Side-chain replacements in a minibinder against a putative phage terminase small subunit

The target was a putative P27-family phage terminase small subunit from Bacillota, or possibly one domain of it: MTELEKLRKKIERAINKQMKEKKIDKHAHYKDLVKDYLSLWDIKNKLIQDIEFRGVSIKWSNGDSQGGYKKNESISELLKVNKQMLTILHDLGIRASDLKVVEEDEEL

The starting design was a minibinder of 63 residues: SDEYSEMIFGIIQILKDIKSRFEDYSSANGGELKEFIELILEELKEEYGMTEEELEEIEKEIQ

Folding the sequences together gives this model.
């Protein structure tokens, strides 16, 4: 199991724990929102990977004598995904800081 | 305590993750990391209306 897969499961468990405490864990709409959140989290990581592989500036050409660089569109998409993820957490009544997703020392 | 503070927290975590990846994978591309951070901060200011104080907070947390 990769580190990313381990983190995904920790996040899912943290969300499910909060939903159980709020007694909304079995409501179909809220379960759907959790699925959406985790799907956006997957997309967020793929956008980060794309920026890592293609860089922040993408070469373009529009003919033989015209070309340049443009901002990698994944940068703007990353911010949109982050905002949508926070909107979902808000709808669930969960704060991002309360998920206790810490990259280090969370496995003490 | 508000939704705005949660957005800043999320952005800081994303930037820390990317900083770690760039330092590990493309350490020879330190200029690209700086350009990435500048592009994010510019968009936060222009499209999300973040203040200079909020941008400085983000920069401080991701040194």

The site was largely helical. The binder's first helix lay against target I48, E52, L78, N82 and L86 and reached R95 to S97. Its second helix covered target I51, V56, I75 and L79, with polar contacts to S57, K71 and S76. All structures and effects on binding described here come from computation rather than experiment. Each step was made on the best design so far, the incumbent, and compared with it.

Step 1 replaced F with T at position 9 and I with N at position 14, and the design ranked lower. In the first helix, binder F9 had rested against target S97, whereas T9 found no lasting partner. Binder N14 hydrogen-bonded to target K44 and N82 but lacked the isoleucine's contact with L78. The new bonds may not have repaid the lost nonpolar packing, although neither replacement was tested alone.

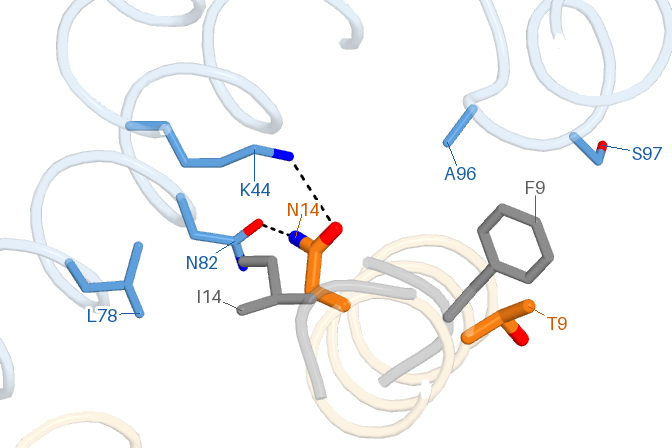
F to T at position 9 and I to N at position 14 near target K44, L78, N82 and S97, with old side chains gray, new ones orange and target residues blue. The close-ups each come from a single predicted structure, whose polar contacts are dashed; the text follows the consensus of the predictions, so the two can differ.

Step 2, I to D at position 11 with E to D at position 35, made predicted binding far weaker. Binder I11 had only grazed target L79 and N82, while binder E35 had met target V56 and hydrogen-bonded to S57. The variant could not be placed reliably on the target, so its contacts are unknown. A charge near a leucine and a shorter reach toward the serine are both plausible costs.

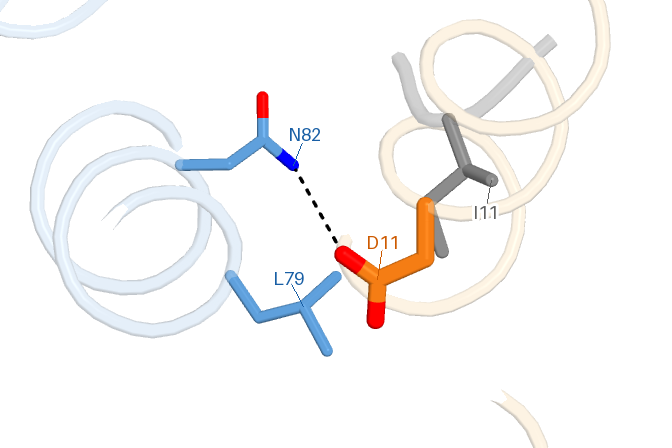
I to D at position 11 beside target L79 and N82.

In step 3, Y to F at position 48 lowered the ranking. Either ring, in the second helix, lay against target L79, and the only contact lost was a distant one between binder E6 and target R95. The tyrosine hydroxyl appeared useful, but the local contacts did not show why.

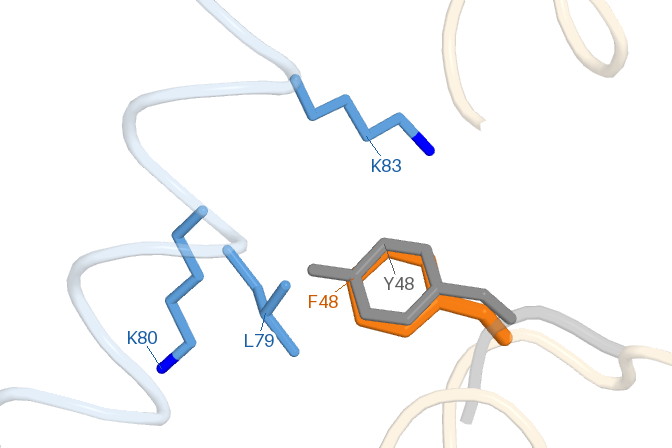
Y to F at position 48 with target L79, K80 and K83.

Step 4 changed E to Y at position 32 and left the ranking about level. Binder E32 had touched target loop residues G55 and V56, bonding to the backbone of V56. The tyrosine bonded to the backbone of G55 instead, and binder E35 lost its hydrogen bond to target S57. The loop seemed to accept more than one arrangement.

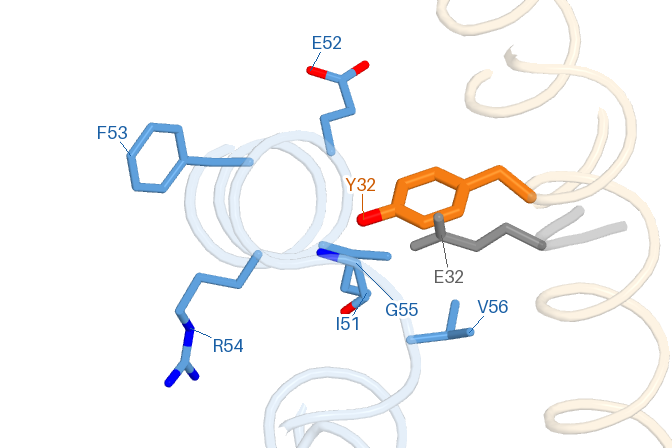
E to Y at position 32 alongside target I51 through V56.

Step 5 paired L to Y at position 39 with L to M at position 44, and predicted binding was weaker. Binder Y39 retained target V56 and K71, adding I75 and a hydrogen bond to S57, while binder M44 stayed against target L79. Binder E47 reached target K80, and binder Y48 bonded to target N82 and the L79 backbone. However, binder E32 lost its hold on target G55 and V56, which may have outweighed these additions. The starting design remained the incumbent.

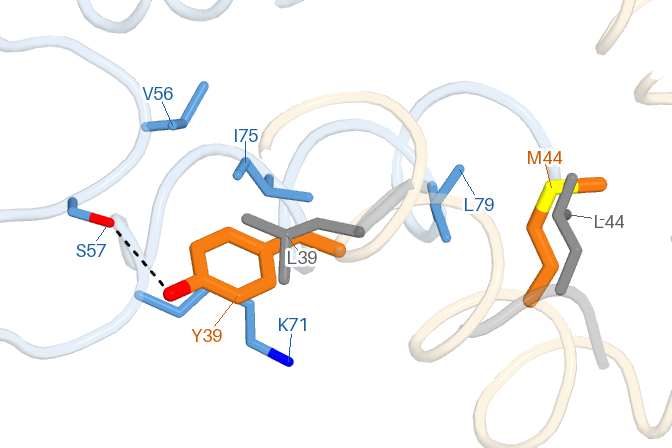
L to Y at position 39 and L to M at position 44 among target V56, S57, K71, I75 and L79.

Step 6 combined F to Y at position 9 with G to T at position 10, and the design ranked far higher. Binder Y9 extended the ring's contact from target S97 to A96 and K100. Glycine, lacking a side chain, had scarcely reached target N82, whereas threonine hydrogen-bonded to it and leaned against L86. Its hydroxyl and methyl groups probably suited this pairing of an amide and a leucine, though the credit cannot be divided between the replacements. Binder F22 lost contact with target I51. Both replacements were carried forward.

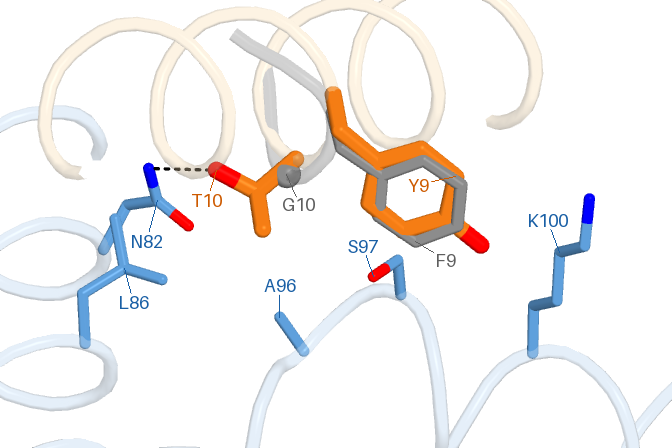
F to Y at position 9 and G to T at position 10 with target N82, L86, A96, S97 and K100.

With E to N at position 6 and E to V at position 32, step 7 ranked far lower. Binder E6 had formed a salt bridge with target R95 and hydrogen bonds to the S97 side chain and the backbone of A96 and S97. The shorter, neutral asparagine only skimmed this region. Binder V32 had no polar side chain to bond to target V56, and binder Y9 slipped from target K100. Loosening both ends of the interface together probably explained the drop.

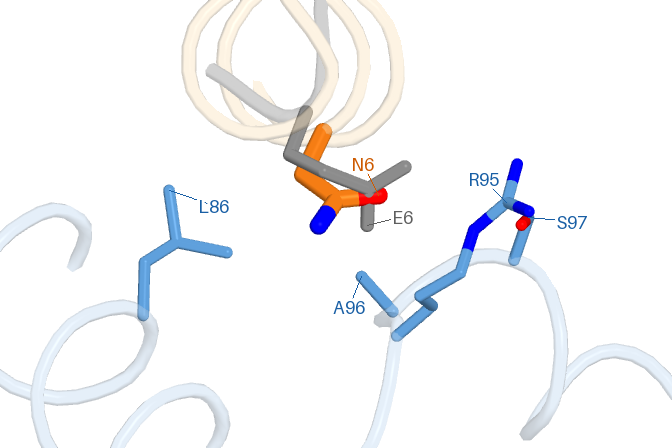
E to N at position 6 near target L86, R95, A96 and S97.

Step 8, D to K at position 24, strengthened predicted binding. Neither side chain at this first-helix position made persistent contact with the target, so direct contacts offered no explanation. Reversing a charge on an acidic binder might have eased internal repulsion, and lysine generally suits a helix better than aspartate. This variant became the incumbent.

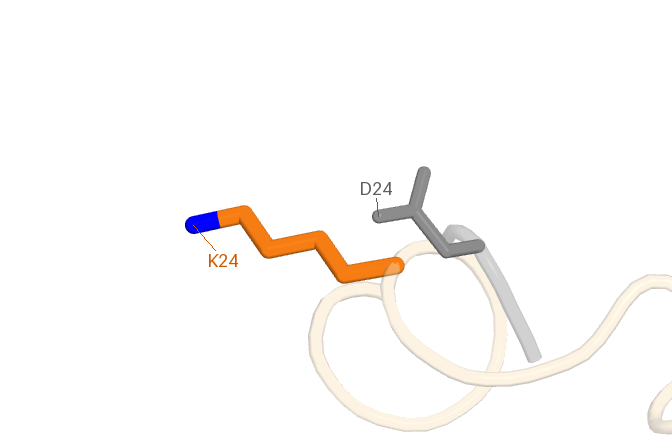
D to K at position 24, with no target residue close enough to draw.

Step 9 introduced E to L at position 6 and Y to Q at position 25, with little change in rank. Binder L6 exchanged the glutamate's hydrogen bonds for nonpolar contact with target L86 and A96. Binder Q25 bonded to the backbone of target E52, a residue the tyrosine had rested against. Binder I18 gained target I51, while binder Y9 left target A96 and S97. The new interactions may have offset the losses, and the incumbent was retained.

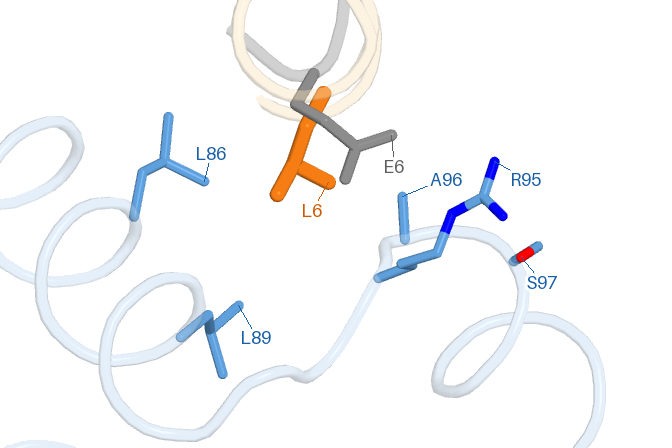
E to L at position 6 among target L86, L89, R95, A96 and S97.

After step 10, F to D at position 36, predicted binding was about the same. The ring had sat among target I51, V56 and I75, of which aspartate kept only V56. Binder I18 and E32 also lost contacts. Near the binder's N terminus, however, D2 gained a salt bridge with target R95, and binder E3 bonded to target H90. These distant gains may have masked the expected cost of a charge on a nonpolar patch. The replacement was not kept.

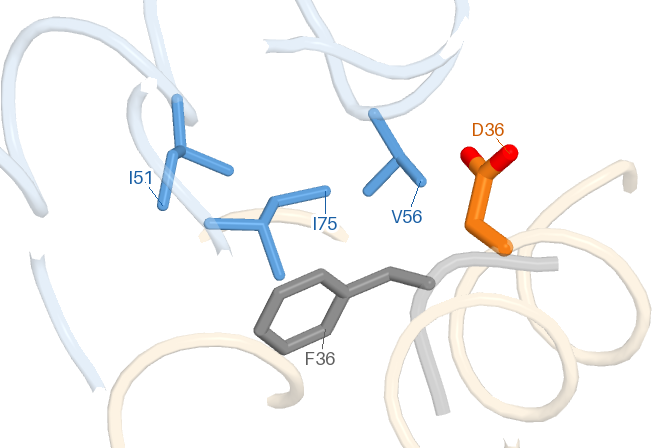
F to D at position 36 facing target I51, V56 and I75.

Step 11 shortened E to D at position 3, and the ranking held steady. Binder E3 had formed a salt bridge with target K83, whereas the aspartate merely brushed target H90. That bridge appeared dispensable.

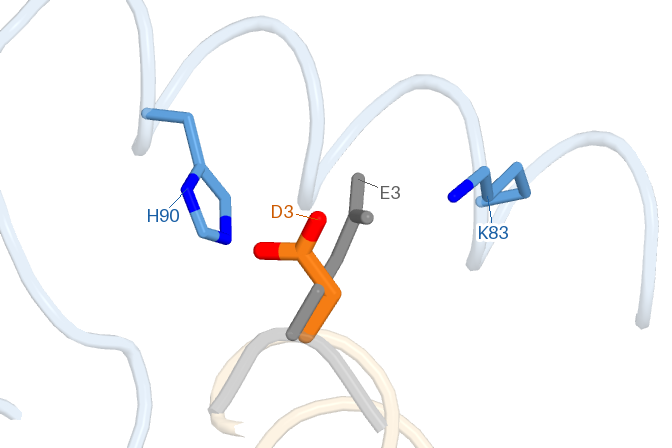
E to D at position 3 with target K83 and H90.

In step 12, S to V at position 1 and E to L at position 3 gave weaker predicted binding. Binder V1 lost the serine's marginal contact with target R95. Binder L3 traded the bridge to target K83 for contact with L86, and binder I11 settled against target L79. Since the bridge had just proved expendable, a more hydrophobic N terminus may have been the problem, but the contacts did not establish this.

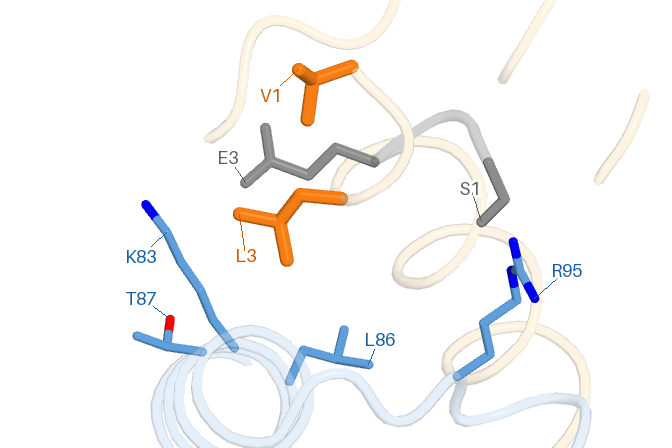
S to V at position 1 and E to L at position 3 near target K83, L86, T87 and R95.

Step 13 made two second-helix replacements, E to V at position 43 and L to M at position 44, and ranked far lower. Binder E43 had formed a salt bridge with target K71, bonded to S76 and lain against L79. Valine preserved only the L79 contact. Binder M44 hardly reached that leucine, and binder Y48 lost it. Removing a polar anchor while loosening the neighboring packing probably accounted for the result.

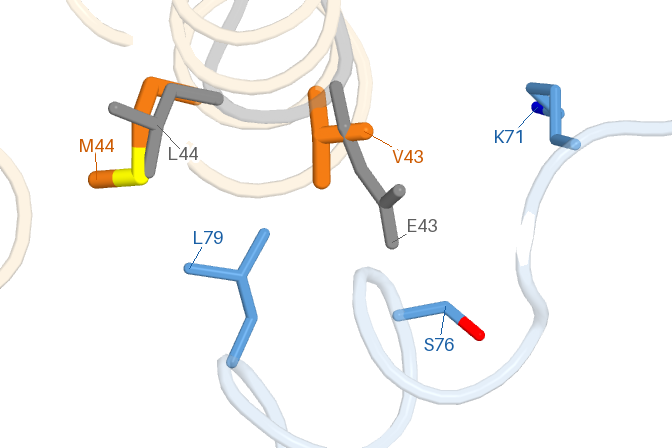
E to V at position 43 and L to M at position 44 beside target K71, S76 and L79.

Step 14, E to R at position 3 with I to V at position 11, was essentially neutral. Binder R3 lay against target H90 instead of pairing with K83, again suggesting that the bridge mattered little. Binder V11, like isoleucine, stayed at the fringe of target L79 and N82, where a smaller nonpolar residue seemed acceptable.

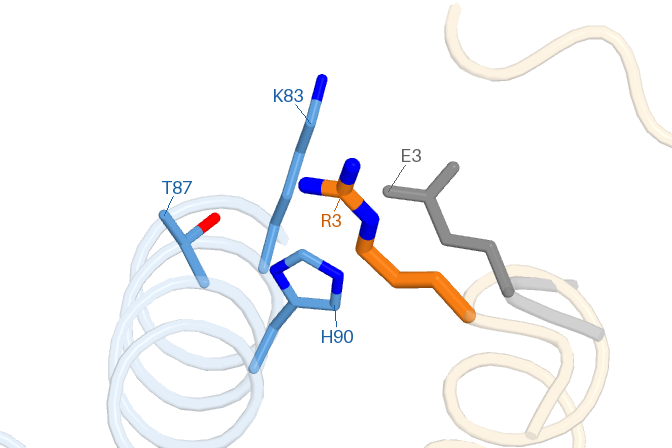
E to R at position 3 near target K83, T87 and H90.

Step 15 changed Q to N at position 13 and E to Q at position 32, leaving predicted binding much as it was. The shorter binder N13 lost the hydrogen bond to target K100. Binder Q32 still touched target V56, but without the backbone bond or the G55 contact. Neither hydrogen bond seemed essential in this setting.

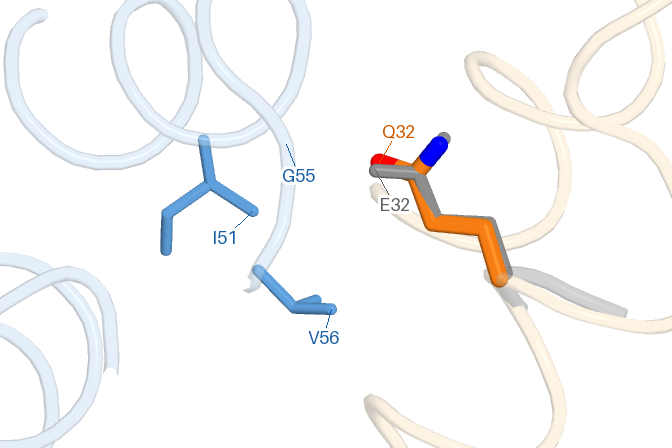
E to Q at position 32 beside target I51, G55 and V56.

In step 16, T to I at position 10 and E to N at position 32 lowered the ranking sharply. Binder I10 touched target N82, L86 and A96 but lacked the hydroxyl that had bonded to N82. Binder N32 retained only faint contact with target V56, and binder E6 lost its bonds to target S97. A new bond from binder R21 to target N45 evidently did not compensate. The result was consistent with a specific role for threonine, although position 32 could also have contributed.

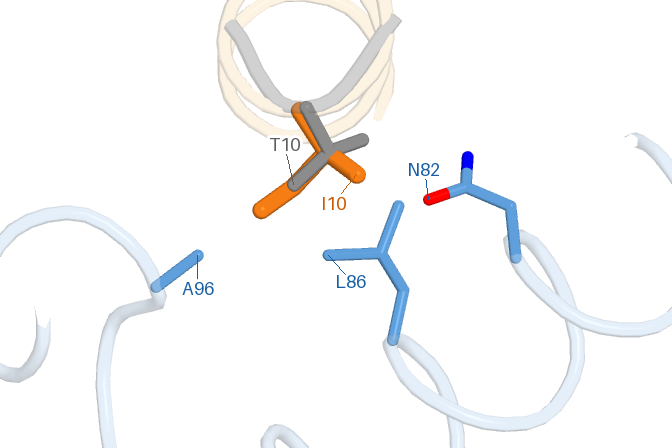
T to I at position 10 with target N82, L86 and A96.

Step 17, F to Y at position 36, weakened predicted binding. The new ring kept target I51 and V56 but lost I75, which binder L39 now touched. Binder I14, Y25 and E32 parted from target L78, E52 and V56, respectively. Because aspartate had been tolerated here, polarity alone was an unlikely cause; the longer aromatic side chain may have shifted the helices on the target.

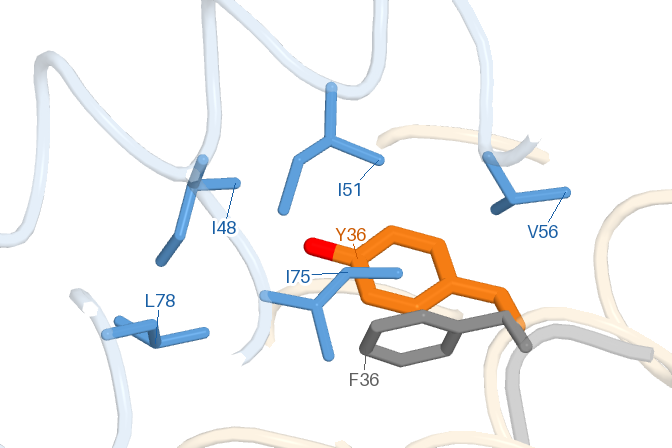
F to Y at position 36 among target I48, I51, V56, I75 and L78.

With Q to E at position 13, step 18 ranked about level with the incumbent. A hydrogen bond to target K100 became a salt bridge, while binder I14 lost contact with target K44. Charge pairs open to water often add little, which may have been the case here. The design from step 8 remained the incumbent.

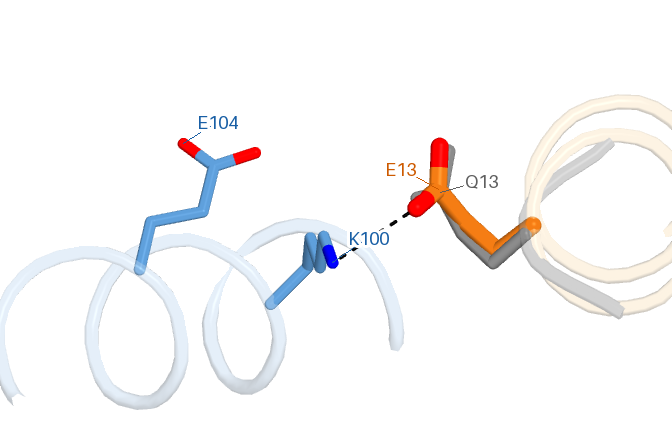
Q to E at position 13 near target K100 and E104.

Step 19 combined N to R at position 29 with L to Y at position 39, and the design ranked higher. Binder N29 had lacked a regular partner, but the longer arginine bonded to the backbone of target E52. Binder L39 had touched only target K71 in the incumbent, whereas tyrosine also covered V56 and I75. Binder F22 gained target V56 as well. Greater reach probably helped, but the same tyrosine had been part of a lower-ranking pair in step 5, so its own contribution was unresolved. Both replacements were kept.

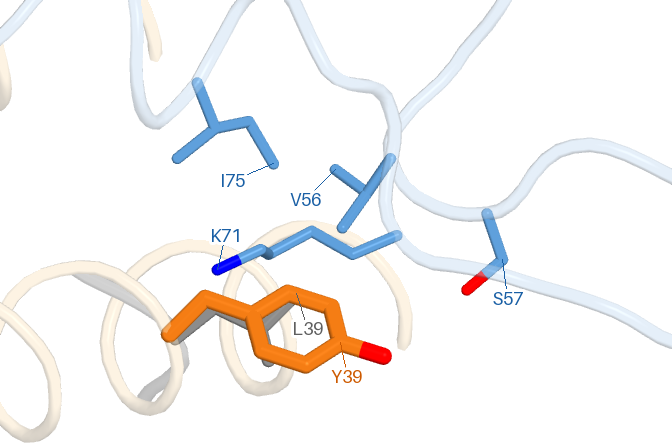
L to Y at position 39 with target V56, S57, K71 and I75.

The best design overall thus carried Y9, T10, K24, R29 and Y39. It ranked far higher than the start and had a confidently predicted interface. Its sequence was: SDEYSEMIYTIIQILKDIKSRFEKYSSARGGELKEFIEYILEELKEEYGMTEEELEEIEKEIQ

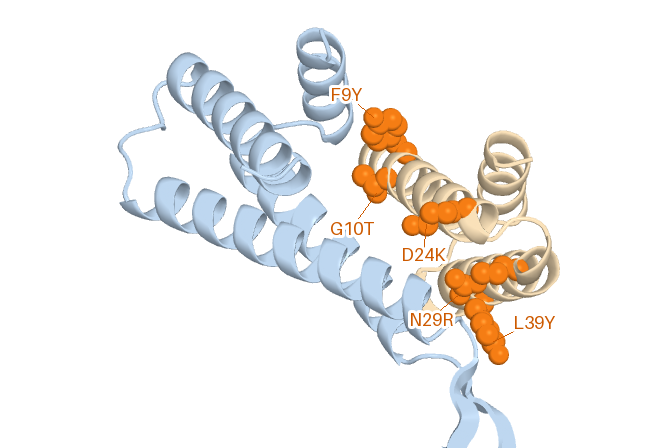
The final complex, with the target pale blue, the binder pale orange and the side chains that differ from the start as orange spheres.

The predictions favored a binder with nonpolar packing along both helices and well-placed polar groups around it. In the first helix, the largest gain came from pairing tyrosine at position 9, against target A96, S97 and K100, with a small hydrogen-bonding threonine at position 10, against target N82 and L86. Nonpolar binder M7, I14 and I18 covered target L86, L78 and I48, and binder R21 paired with target E52, although of these only position 14 was varied. Binder position 6 accommodated glutamate for hydrogen bonds or, in one pair, leucine for packing.

In the second helix, the predictions favored phenylalanine at position 36 over target I51, V56 and I75, glutamate at 43 toward target K71 and S76, and leucine at 44 and tyrosine at 48 beside target L79. Arginine at 29 with tyrosine at 39 strengthened predicted binding, as did lysine at 24 in the first helix, away from the interface. Salt bridges from binder positions 3 and 13 appeared optional.

The predictions disfavored tyrosine at binder position 36 and phenylalanine at 48, each tested alone. Within pairs, they disfavored small polar residues at 9 and 14, aspartates at 11 and 35, a hydrophobic N terminus, valine at 43 and methionine at 44. They also strongly disfavored asparagine at 6 or isoleucine at 10 combined with a short side chain at 32.